The target is flavin reductase from Micromonospora arborensis.

Target sequence: MTGTDVLTTWPTSSAYRSAARTFASGVTVVSTRYRGQVEAKTVSAFCSLSLEPAMVSVAIGTNSPLIWAIRSTRRFGISVLHDSQPDVSRHFARSAADRPDETLPDFVDTGGTPVLADCLSWFTCELAAAVPAGDHQILIGHVTDVETRPGRPLIHHGGGYRCLGPDLETTT

Starting minibinder sequence: SYSEEEKKEIKKEMVKLVNAIFDMLDKGLITDEELEEFIEIQMEYKDKEAEAIKAVPDYVKEYLKNQ

Computed backbone of the complex, before any changes:
């Protein structure tokens, strides 16, 4: 390998995805209302970022229309999905043009920001920053409101959806 | 209809154009009016990336050439 070859090497997409899929995550739907229409996308790259001030981040593909909608509205909602909602996750993982004509989940506007009416929890956010990172952008949000409800989360792991198992027994 | 290879190339080109716009924005090279115009183009051609690329203003493409 020459010195010029070192500048362009990184893992294959397959190797990268295989490693990344071992990290279990919850699943969210990120949404905004642009010119009267809800723009929404399934996002598993959510991070609770800061307590004071309350901040979160989400990573969204650079080519997603949702980025442009949020750039315009400066606001977005994040809805954490129940383990009963893998179909909601699949629906919003598709581009809007590819979504089947099926019963759509309801959105409700909270402080001018759409969130799913039925979800485990939601956050409403003002856009604080957008940071380009390869083929994604990290959207950083100031959290303006939250709500949590009873239930268990939808888990994404190994390229599939899972439920939480029983709590582990402790030895202490 | 586009082949899988053509779709892959279209997506790569769109990523480059979008990242260029954000780089220009960070450097203060885009006015607020230019940014809003670009947002409107992107929302009009959402899920139509080949058409969106054609609608990108020449100043973005020229910026990419000089990078």
């Amino acid at each position: 390998m020459t010195g010029t070859d070192v500048l362009t090497t990184w893992p294959t997409s397959s190797a990268y995805r295989s490693a990344a899929r071992t990290f279990a995550s919850g699943v969210t739907v990120v949404s905004t209302r642009y010119r009267g229409q809800v723009e929404a996308k399934t996002v598993s790259a959510f991070c609770s970022l800061s307590l004071e001030p309350a901040m979160v981040s989400v990573a969204i593909g650079t080519n997603s229309p949702l980025i442009w909608a949020i750039r315009s509205t400066r606001r977005f909602g994040i809805s954490v999905l129940h383990d009963s909602q893998p179909d909601v996750s699949r629906h919003f993982a598709r581009s809007a043009a590819d979504r089947p004509d099926e019963t759509l989940p309801d959105f409700v506007d909270t402080g001018g920001t759409p969130v799913l009416a039925d979800c485990l929890s939601w956050f409403t956010c003002e856009l604080a920053a957008a940071v380009p990172a390869g083929d994604h952008q990290i959207l950083i949000g100031h959290v303006t409101d939250v709500e949590t409800r009873p239930g268990r989360p939808l888990i994404h792991h190994g390229g599939g959806y899972r439920c939480l198992g029983p709590d582990l027994e402790t030895t202490t | 209809s586009y082949s899988e290879e053509e779709k892959k190339e279209i997506k790569k080109e769109m990523v480059k154009l979008v990242n260029a716009i954000f780089d220009m924005l960070d450097k203060g090279l885009i006015t607020d009016e230019e940014l809003e115009e670009f947002i409107e183009i992107q929302m009009e051609y959402k899920d139509k990336e080949a058409e969106a690329i054609k609608a990108v203003p020449d100043y973005v493409k020229e910026y990419l050439k000089n990078q």

All structures, and every verdict on whether a substitution strengthens, weakens or maintains binding, are computed rather than measured.

## L35F and I39V

Together, the L35F and I39V substitutions boost predicted affinity for the target. In the binder's second helix, Leu35 only grazes target Trp68, whereas Phe35 lies against target Trp68, Arg71 and Ser72. The smaller Val39 keeps target Trp68 but exchanges Arg71 and Ser72 for Tyr34. Elsewhere, binder Ile21 reaches target Trp68, and binder Asp26 forms a salt bridge with target Arg71. The pair may distribute hydrophobic bulk more suitably, although neither substitution can be credited alone. This variant becomes the parent sequence, on which further changes are made.

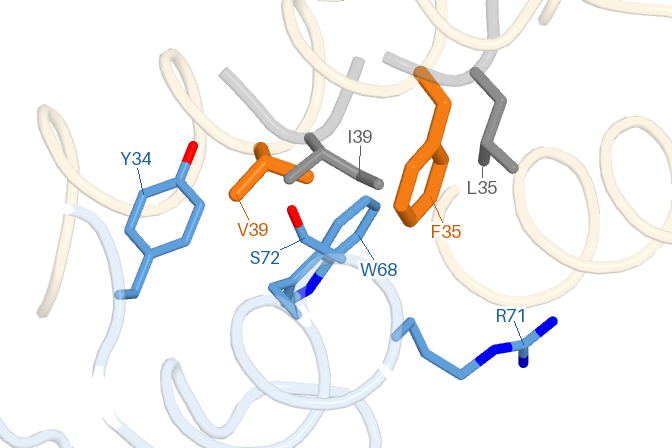
L35F and I39V beside target Tyr34, Trp68, Arg71 and Ser72, with old side chains in gray, new ones in orange and target residues in blue. Only one of the repeated predictions is pictured each time, with dashes for its possible hydrogen bonds; only those that persist from model to model count as bonds in the text.

## F22L

The F22L variant is predicted to bind the target far worse than the parent sequence. Phe22, in the binder's first helix, spans target Ile67, Trp68, Arg71 and Gln137, while leucine reaches only Arg71 and Gln137. Hydrophobicity alone appears insufficient where a broad aromatic ring can cover the whole patch. Phe22 is retained.

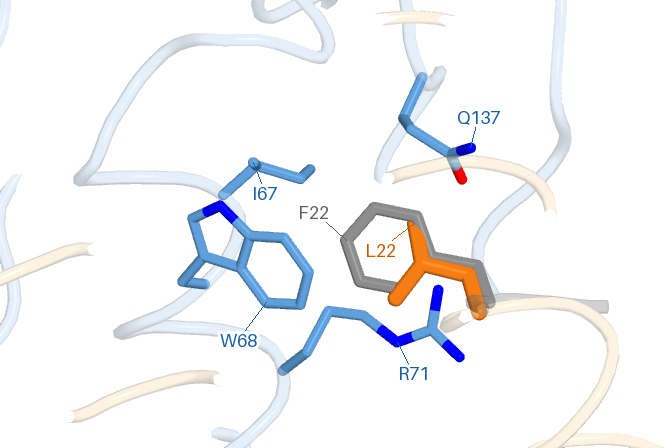
F22L with target Ile67, Trp68, Arg71 and Gln137.

## D26W

In terms of modelled binding, D26W makes the binder far inferior to the parent sequence, and it is discarded. The substitution removes the first-helix carboxylate that pairs with target Arg71. Loss of this salt bridge plausibly contributes, but the tryptophan cannot be placed reliably, so the structural explanation remains uncertain.

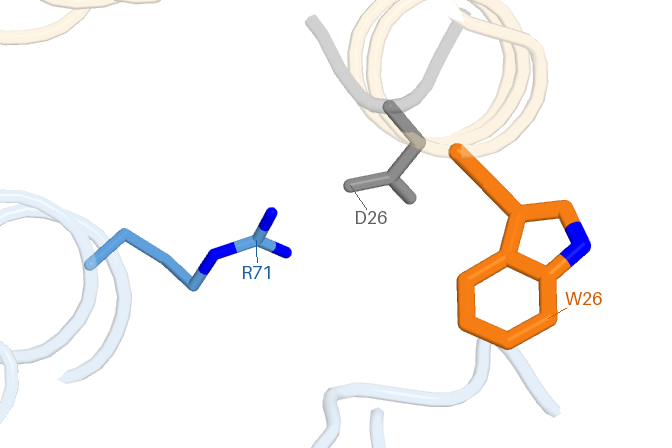
D26W with target Arg71.

## F38L

Carrying F38L, the binder is improved in predicted binding. Phe38, in its second helix, rests against target Trp68, whereas leucine makes only glancing contact. Binder Val39 gains target Ser72, while binder Glu36 loses its bonds to target Tyr34 and Arg35. These contacts do not readily explain the gain, though a smaller side chain may ease crowding around the target's tryptophan. F38L joins the parent sequence.

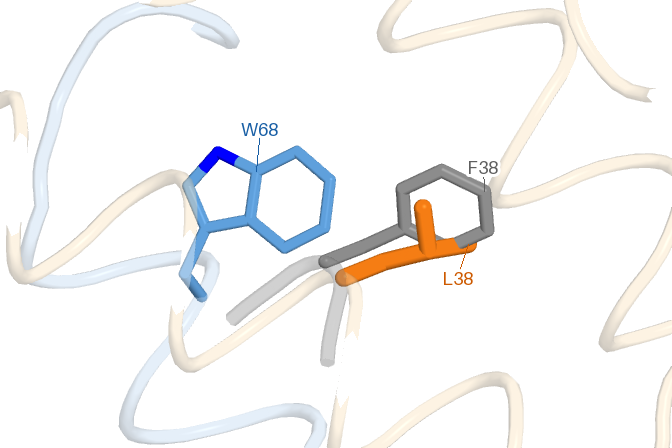
F38L with target Trp68.

## Q42E

All told, the Q42E variant is expected to bind the target more weakly. Glutamine and glutamate both contact target Trp68 from the binder's second helix. Because their shapes are so similar, the likely cost is a negative charge partly shielded from water beside the indole ring. Binder Asn19 also moves its hydrogen bond from the backbone of target Gly134 to Gln137. The parent sequence keeps Gln42.

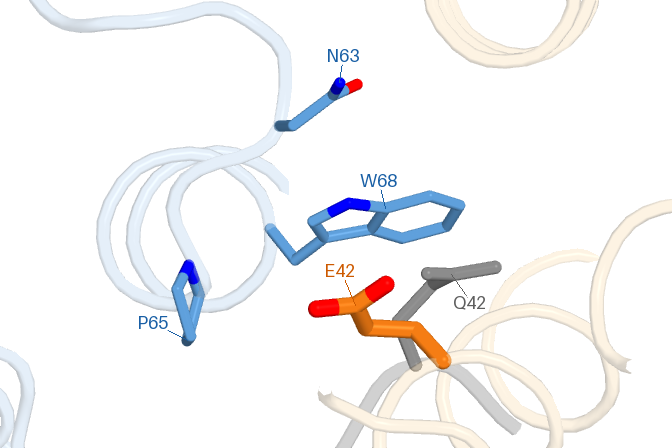
Q42E with target Asn63, Pro65 and Trp68.

## V18I

The V18I substitution compromises computed affinity for the target. Val18, in the binder's first helix, sits against target Thr62 and Trp68, and isoleucine extends to Asn63 as well. However, binder Met14 loses target Asn63, and binder Val15 trades target Asp135 for Thr62. The extra carbon may displace neighbouring residues at a site with little spare room. V18I is not carried forward.

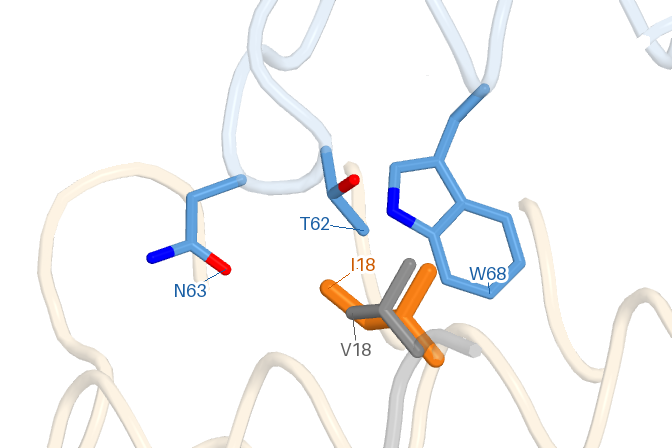
V18I with target Thr62, Asn63 and Trp68.

## V39Y

For the V39Y variant, the prediction is poorer binding. From the binder's second helix, valine touches target Tyr34, Trp68 and Ser72. Tyrosine preserves the aromatic contacts but loses Ser72, and binder Glu36 loses its hydrogen bond to the same serine. A large ring probably fits this space less well than a compact branched side chain, and Val39 stays.

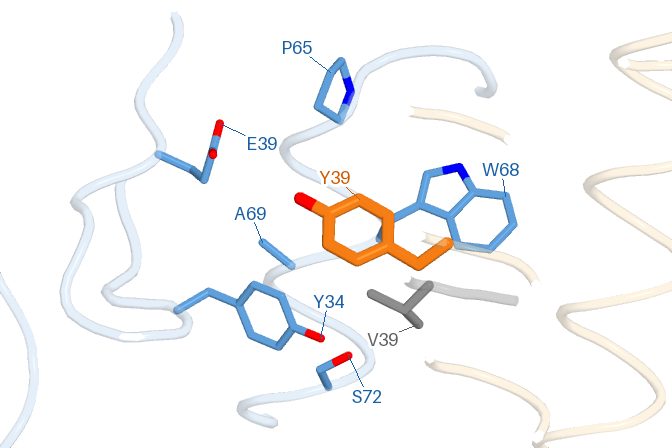
V39Y with target Tyr34, Glu39, Pro65, Trp68, Ala69 and Ser72.

## V18T

In terms of predicted binding, V18T makes the binder superior to the parent sequence. Threonine is close to valine in size and maintains the contacts with target Thr62 and Trp68. No new contact accounts for the gain; indeed, binder Met43 loses target Trp68 and Ala69, and binder Glu49 loses a hydrogen bond to target Asn63. A small hydroxyl-bearing residue may simply suit this partly polar surface. V18T is adopted into the parent sequence.

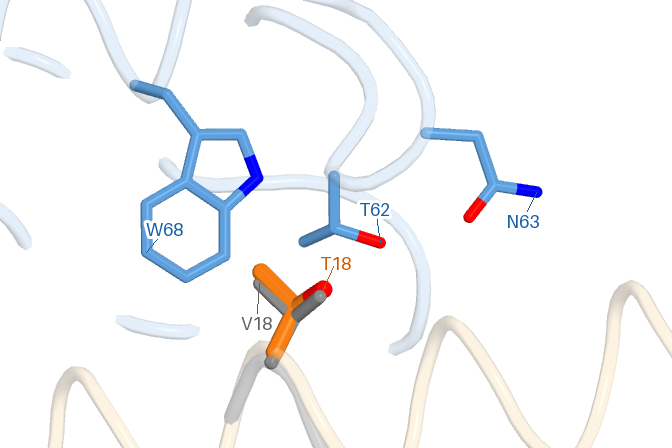
V18T with target Thr62, Asn63 and Trp68.

## K46R

With K46R, the binder is essentially unchanged in modelled binding. In the loop after its second helix, either lysine or arginine forms a salt bridge with target Glu39 and leans on target Pro65. The site seems to accept either form of positive charge, and the parent sequence keeps Lys46.

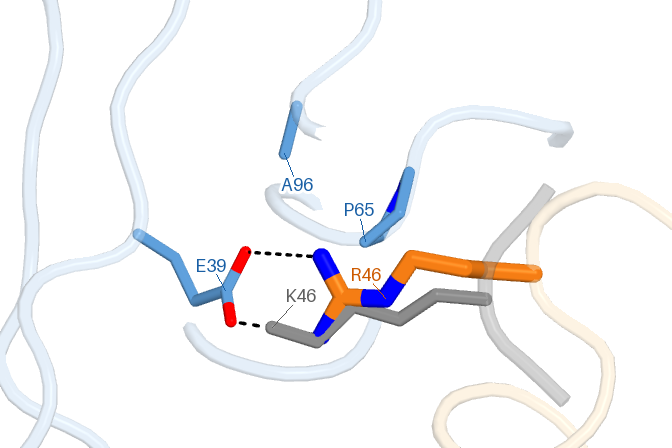
K46R with target Glu39, Pro65 and Ala96.

## K46E

Overall, the K46E variant is predicted to bind more weakly. Glutamate preserves the loop's contact with target Pro65, but it forfeits the salt bridge to target Glu39 and brings a like charge into the vicinity. Set beside the tolerance of arginine, this suggests that positive charge is the useful property at binder position 46. The variant is set aside.

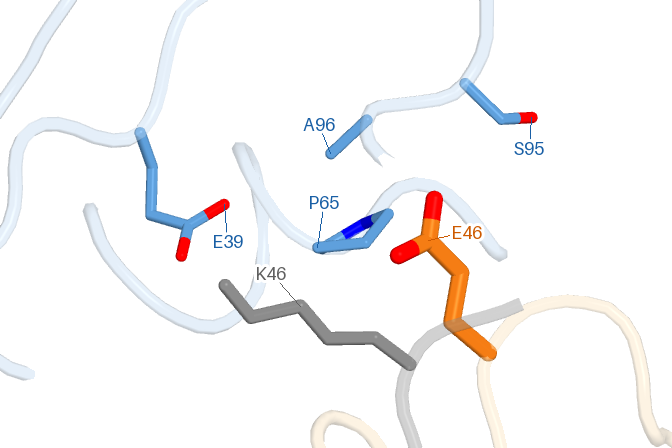
K46E with target Glu39, Pro65, Ser95 and Ala96.

## E40K

The E40K substitution leaves predicted affinity about where it was. Glu40, in the binder's second helix, forms a salt bridge with target Arg35, and lysine instead puts a positive charge near that arginine. The contacts would suggest a penalty, so this pairing may contribute little, perhaps because water screens it. Salt bridges that look alike in a structure need not matter equally. The parent sequence is unchanged.

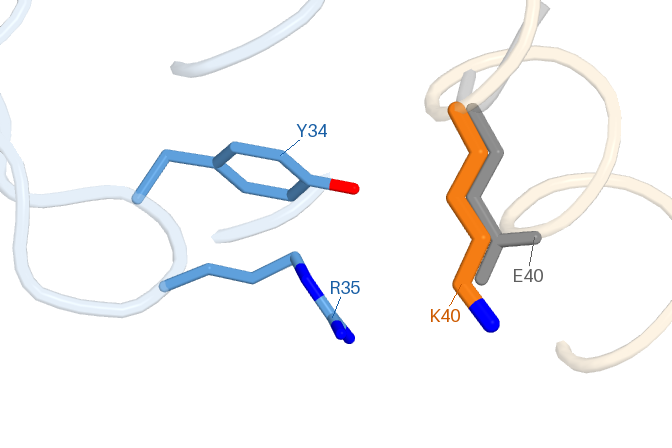
E40K with target Tyr34 and Arg35.

## F35M

The F35M variant is computed to bind the target worse. Methionine maintains the second helix's contact with target Trp68 but loses the one that binder Phe35 makes with target Arg71. A flat, rigid ring probably bridges these side chains more effectively than a flexible thioether, and Phe35 remains.

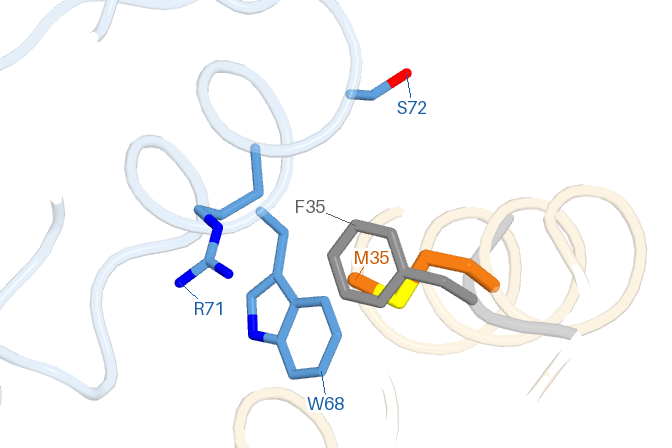
F35M with target Trp68, Arg71 and Ser72.

## Q42V

In expected binding, Q42V puts the binder on par with the parent sequence. Valine contacts target Trp68 as glutamine does, and no other contact changes. The amide at binder position 42 thus appears dispensable, which supports charge as the reason for the earlier glutamate penalty. Gln42 is kept.

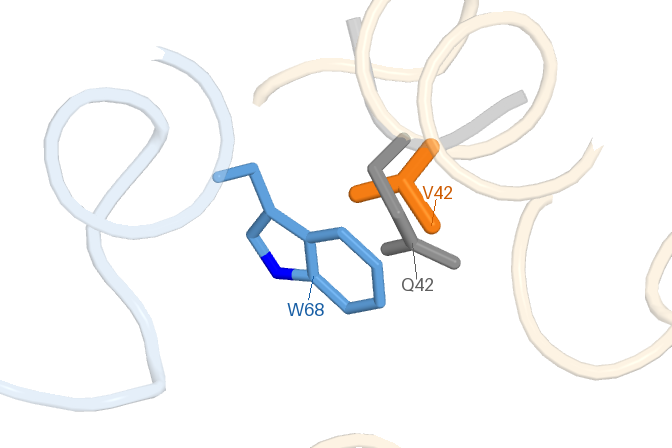
Q42V with target Trp68.

## I21E and F35Y

Carrying I21E and F35Y, the binder is severely impaired in predicted binding. Glu21, in its first helix, remains against target Trp68, placing a charge where isoleucine offered hydrocarbon. Binder Tyr35 also keeps target Trp68 and hydrogen bonds to the side chain and backbone of target Ser72, but loses Arg71. The cost of burying polar groups may outweigh the new bonds, although the effects of the two substitutions cannot be separated. Neither is retained.

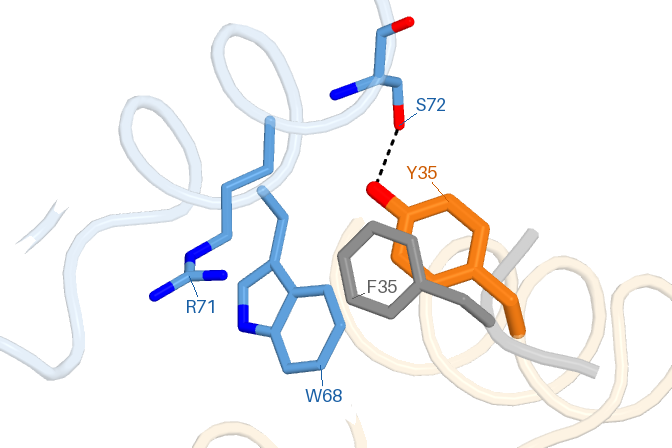
F35Y with target Trp68, Arg71 and Ser72.

## F22N

All told, the F22N variant is modelled as binding far more weakly and is dropped. Asparagine touches target Arg71 and hydrogen bonds to it, but gives up the contacts of binder Phe22 with target Ile67, Trp68 and Gln137. As with leucine, reduced coverage of this patch is the likely cause, and the polar bond does not appear to compensate.

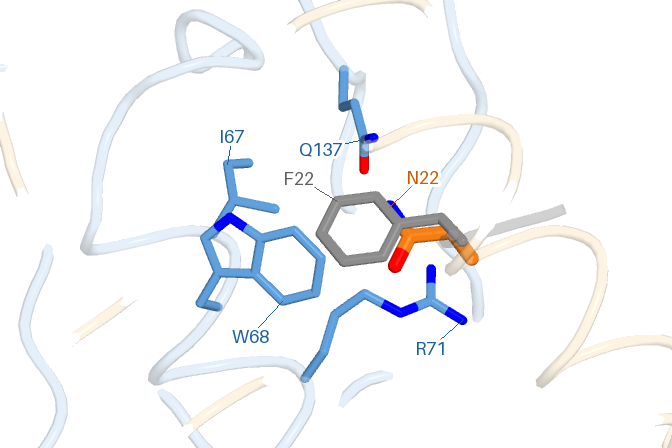
F22N with target Ile67, Trp68, Arg71 and Gln137.

## F22R

The F22R substitution sharply compromises predicted affinity. The binder's new arginine contacts target Pro132 and leaves the patch occupied by phenylalanine altogether, possibly because target Arg71 repels it. Length, it seems, cannot replace a neutral aromatic face, and the parent sequence again keeps Phe22.

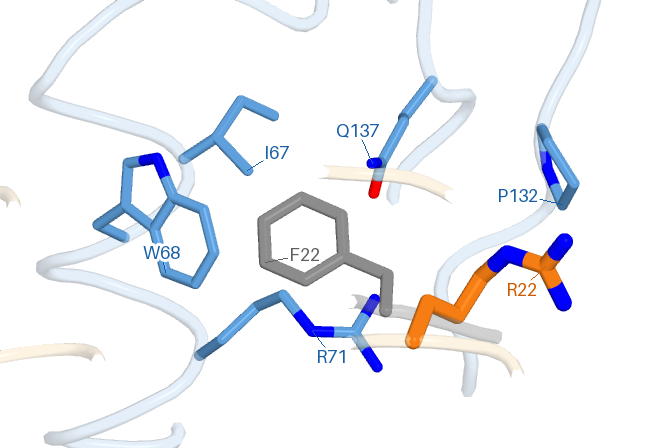
F22R with target Ile67, Trp68, Arg71, Pro132 and Gln137.

## T18S

For the T18S variant, computed binding is about the same as for the parent sequence. Serine retains target Thr62 but, lacking threonine's methyl group, no longer reaches target Trp68. Taken with the valine and isoleucine results, this suggests that small size and a hydroxyl matter more at binder position 18 than added hydrophobic contact. Thr18 stays.

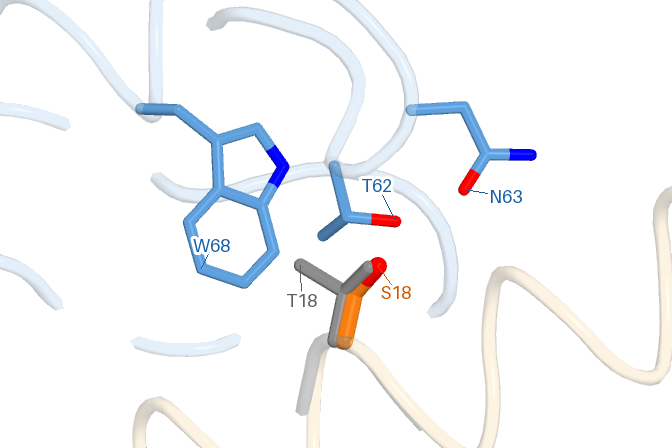
T18S with target Thr62, Asn63 and Trp68.

## E36M and M43Y

In terms of predicted binding, E36M and M43Y together make the binder far inferior to the parent sequence. Both lie in its second helix. Met36 rests on target Tyr34, whereas Glu36 formed a salt bridge with target Arg35 and a hydrogen bond with target Ser72. Binder Tyr43 keeps methionine's contacts with target Tyr34 and Glu39 but loses Pro65. Lost polar bonds, a poorly fitting ring, or both could be responsible, and the pair is rejected.

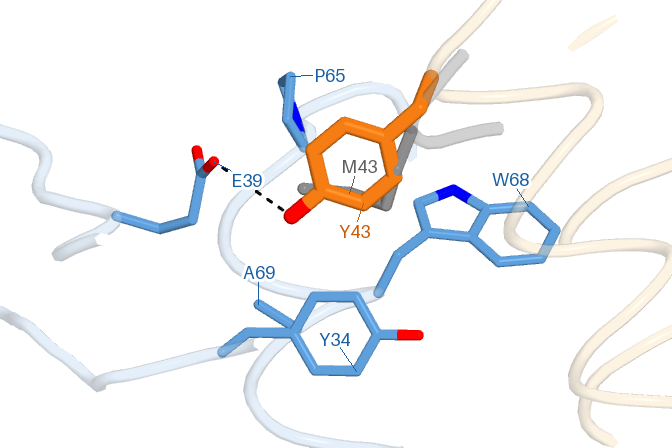
M43Y with target Tyr34, Glu39, Pro65, Trp68 and Ala69.

## The final design and the target's preferences

The best design overall carries V18T, L35F, F38L and I39V. It is predicted to bind far better than the starting sequence, and its interface is modelled with confidence.

Final sequence: SYSEEEKKEIKKEMVKLTNAIFDMLDKGLITDEEFEELVEIQMEYKDKEAEAIKAVPDYVKEYLKNQ

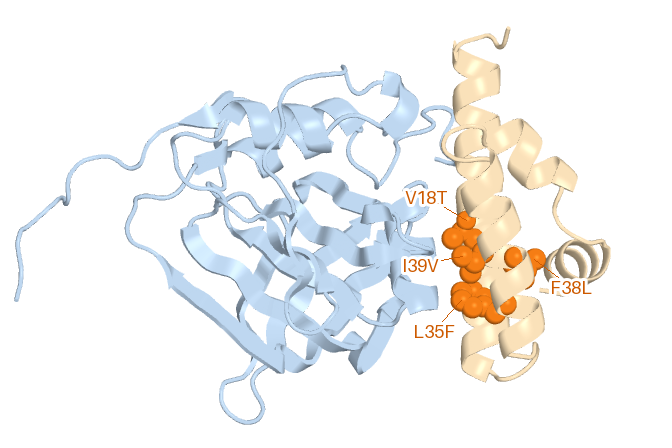
The final complex, with the target in pale blue, the binder in pale orange and side chains that differ from the start as orange spheres.

The predictions favor a binder whose first two helices surround target Trp68 with uncharged side chains of suitable size. Binder Phe22 is the clearest requirement, since every replacement tested carries a large penalty, and phenylalanine is also preferred at position 35. Each ring contacts both Trp68 and Arg71 of the target. Around them, the binder does best with modest bulk: threonine or serine at 18, leucine at 38, valine at 39, and glutamine or valine at 42.

Among charged residues, the predictions favor binder Asp26 opposite target Arg71, although this rests on a single, structurally uncertain replacement, and lysine or arginine at binder position 46 opposite target Glu39. Binder position 40 tolerates either charge. Binder Ile21, Glu36 and Met43 are prudently kept, though each was changed only as part of a pair. The predictions argue against acidic side chains pressed on target Trp68 or facing target Glu39, extra bulk at binder positions 18 and 39, and trading broad aromatic contact for an isolated hydrogen bond.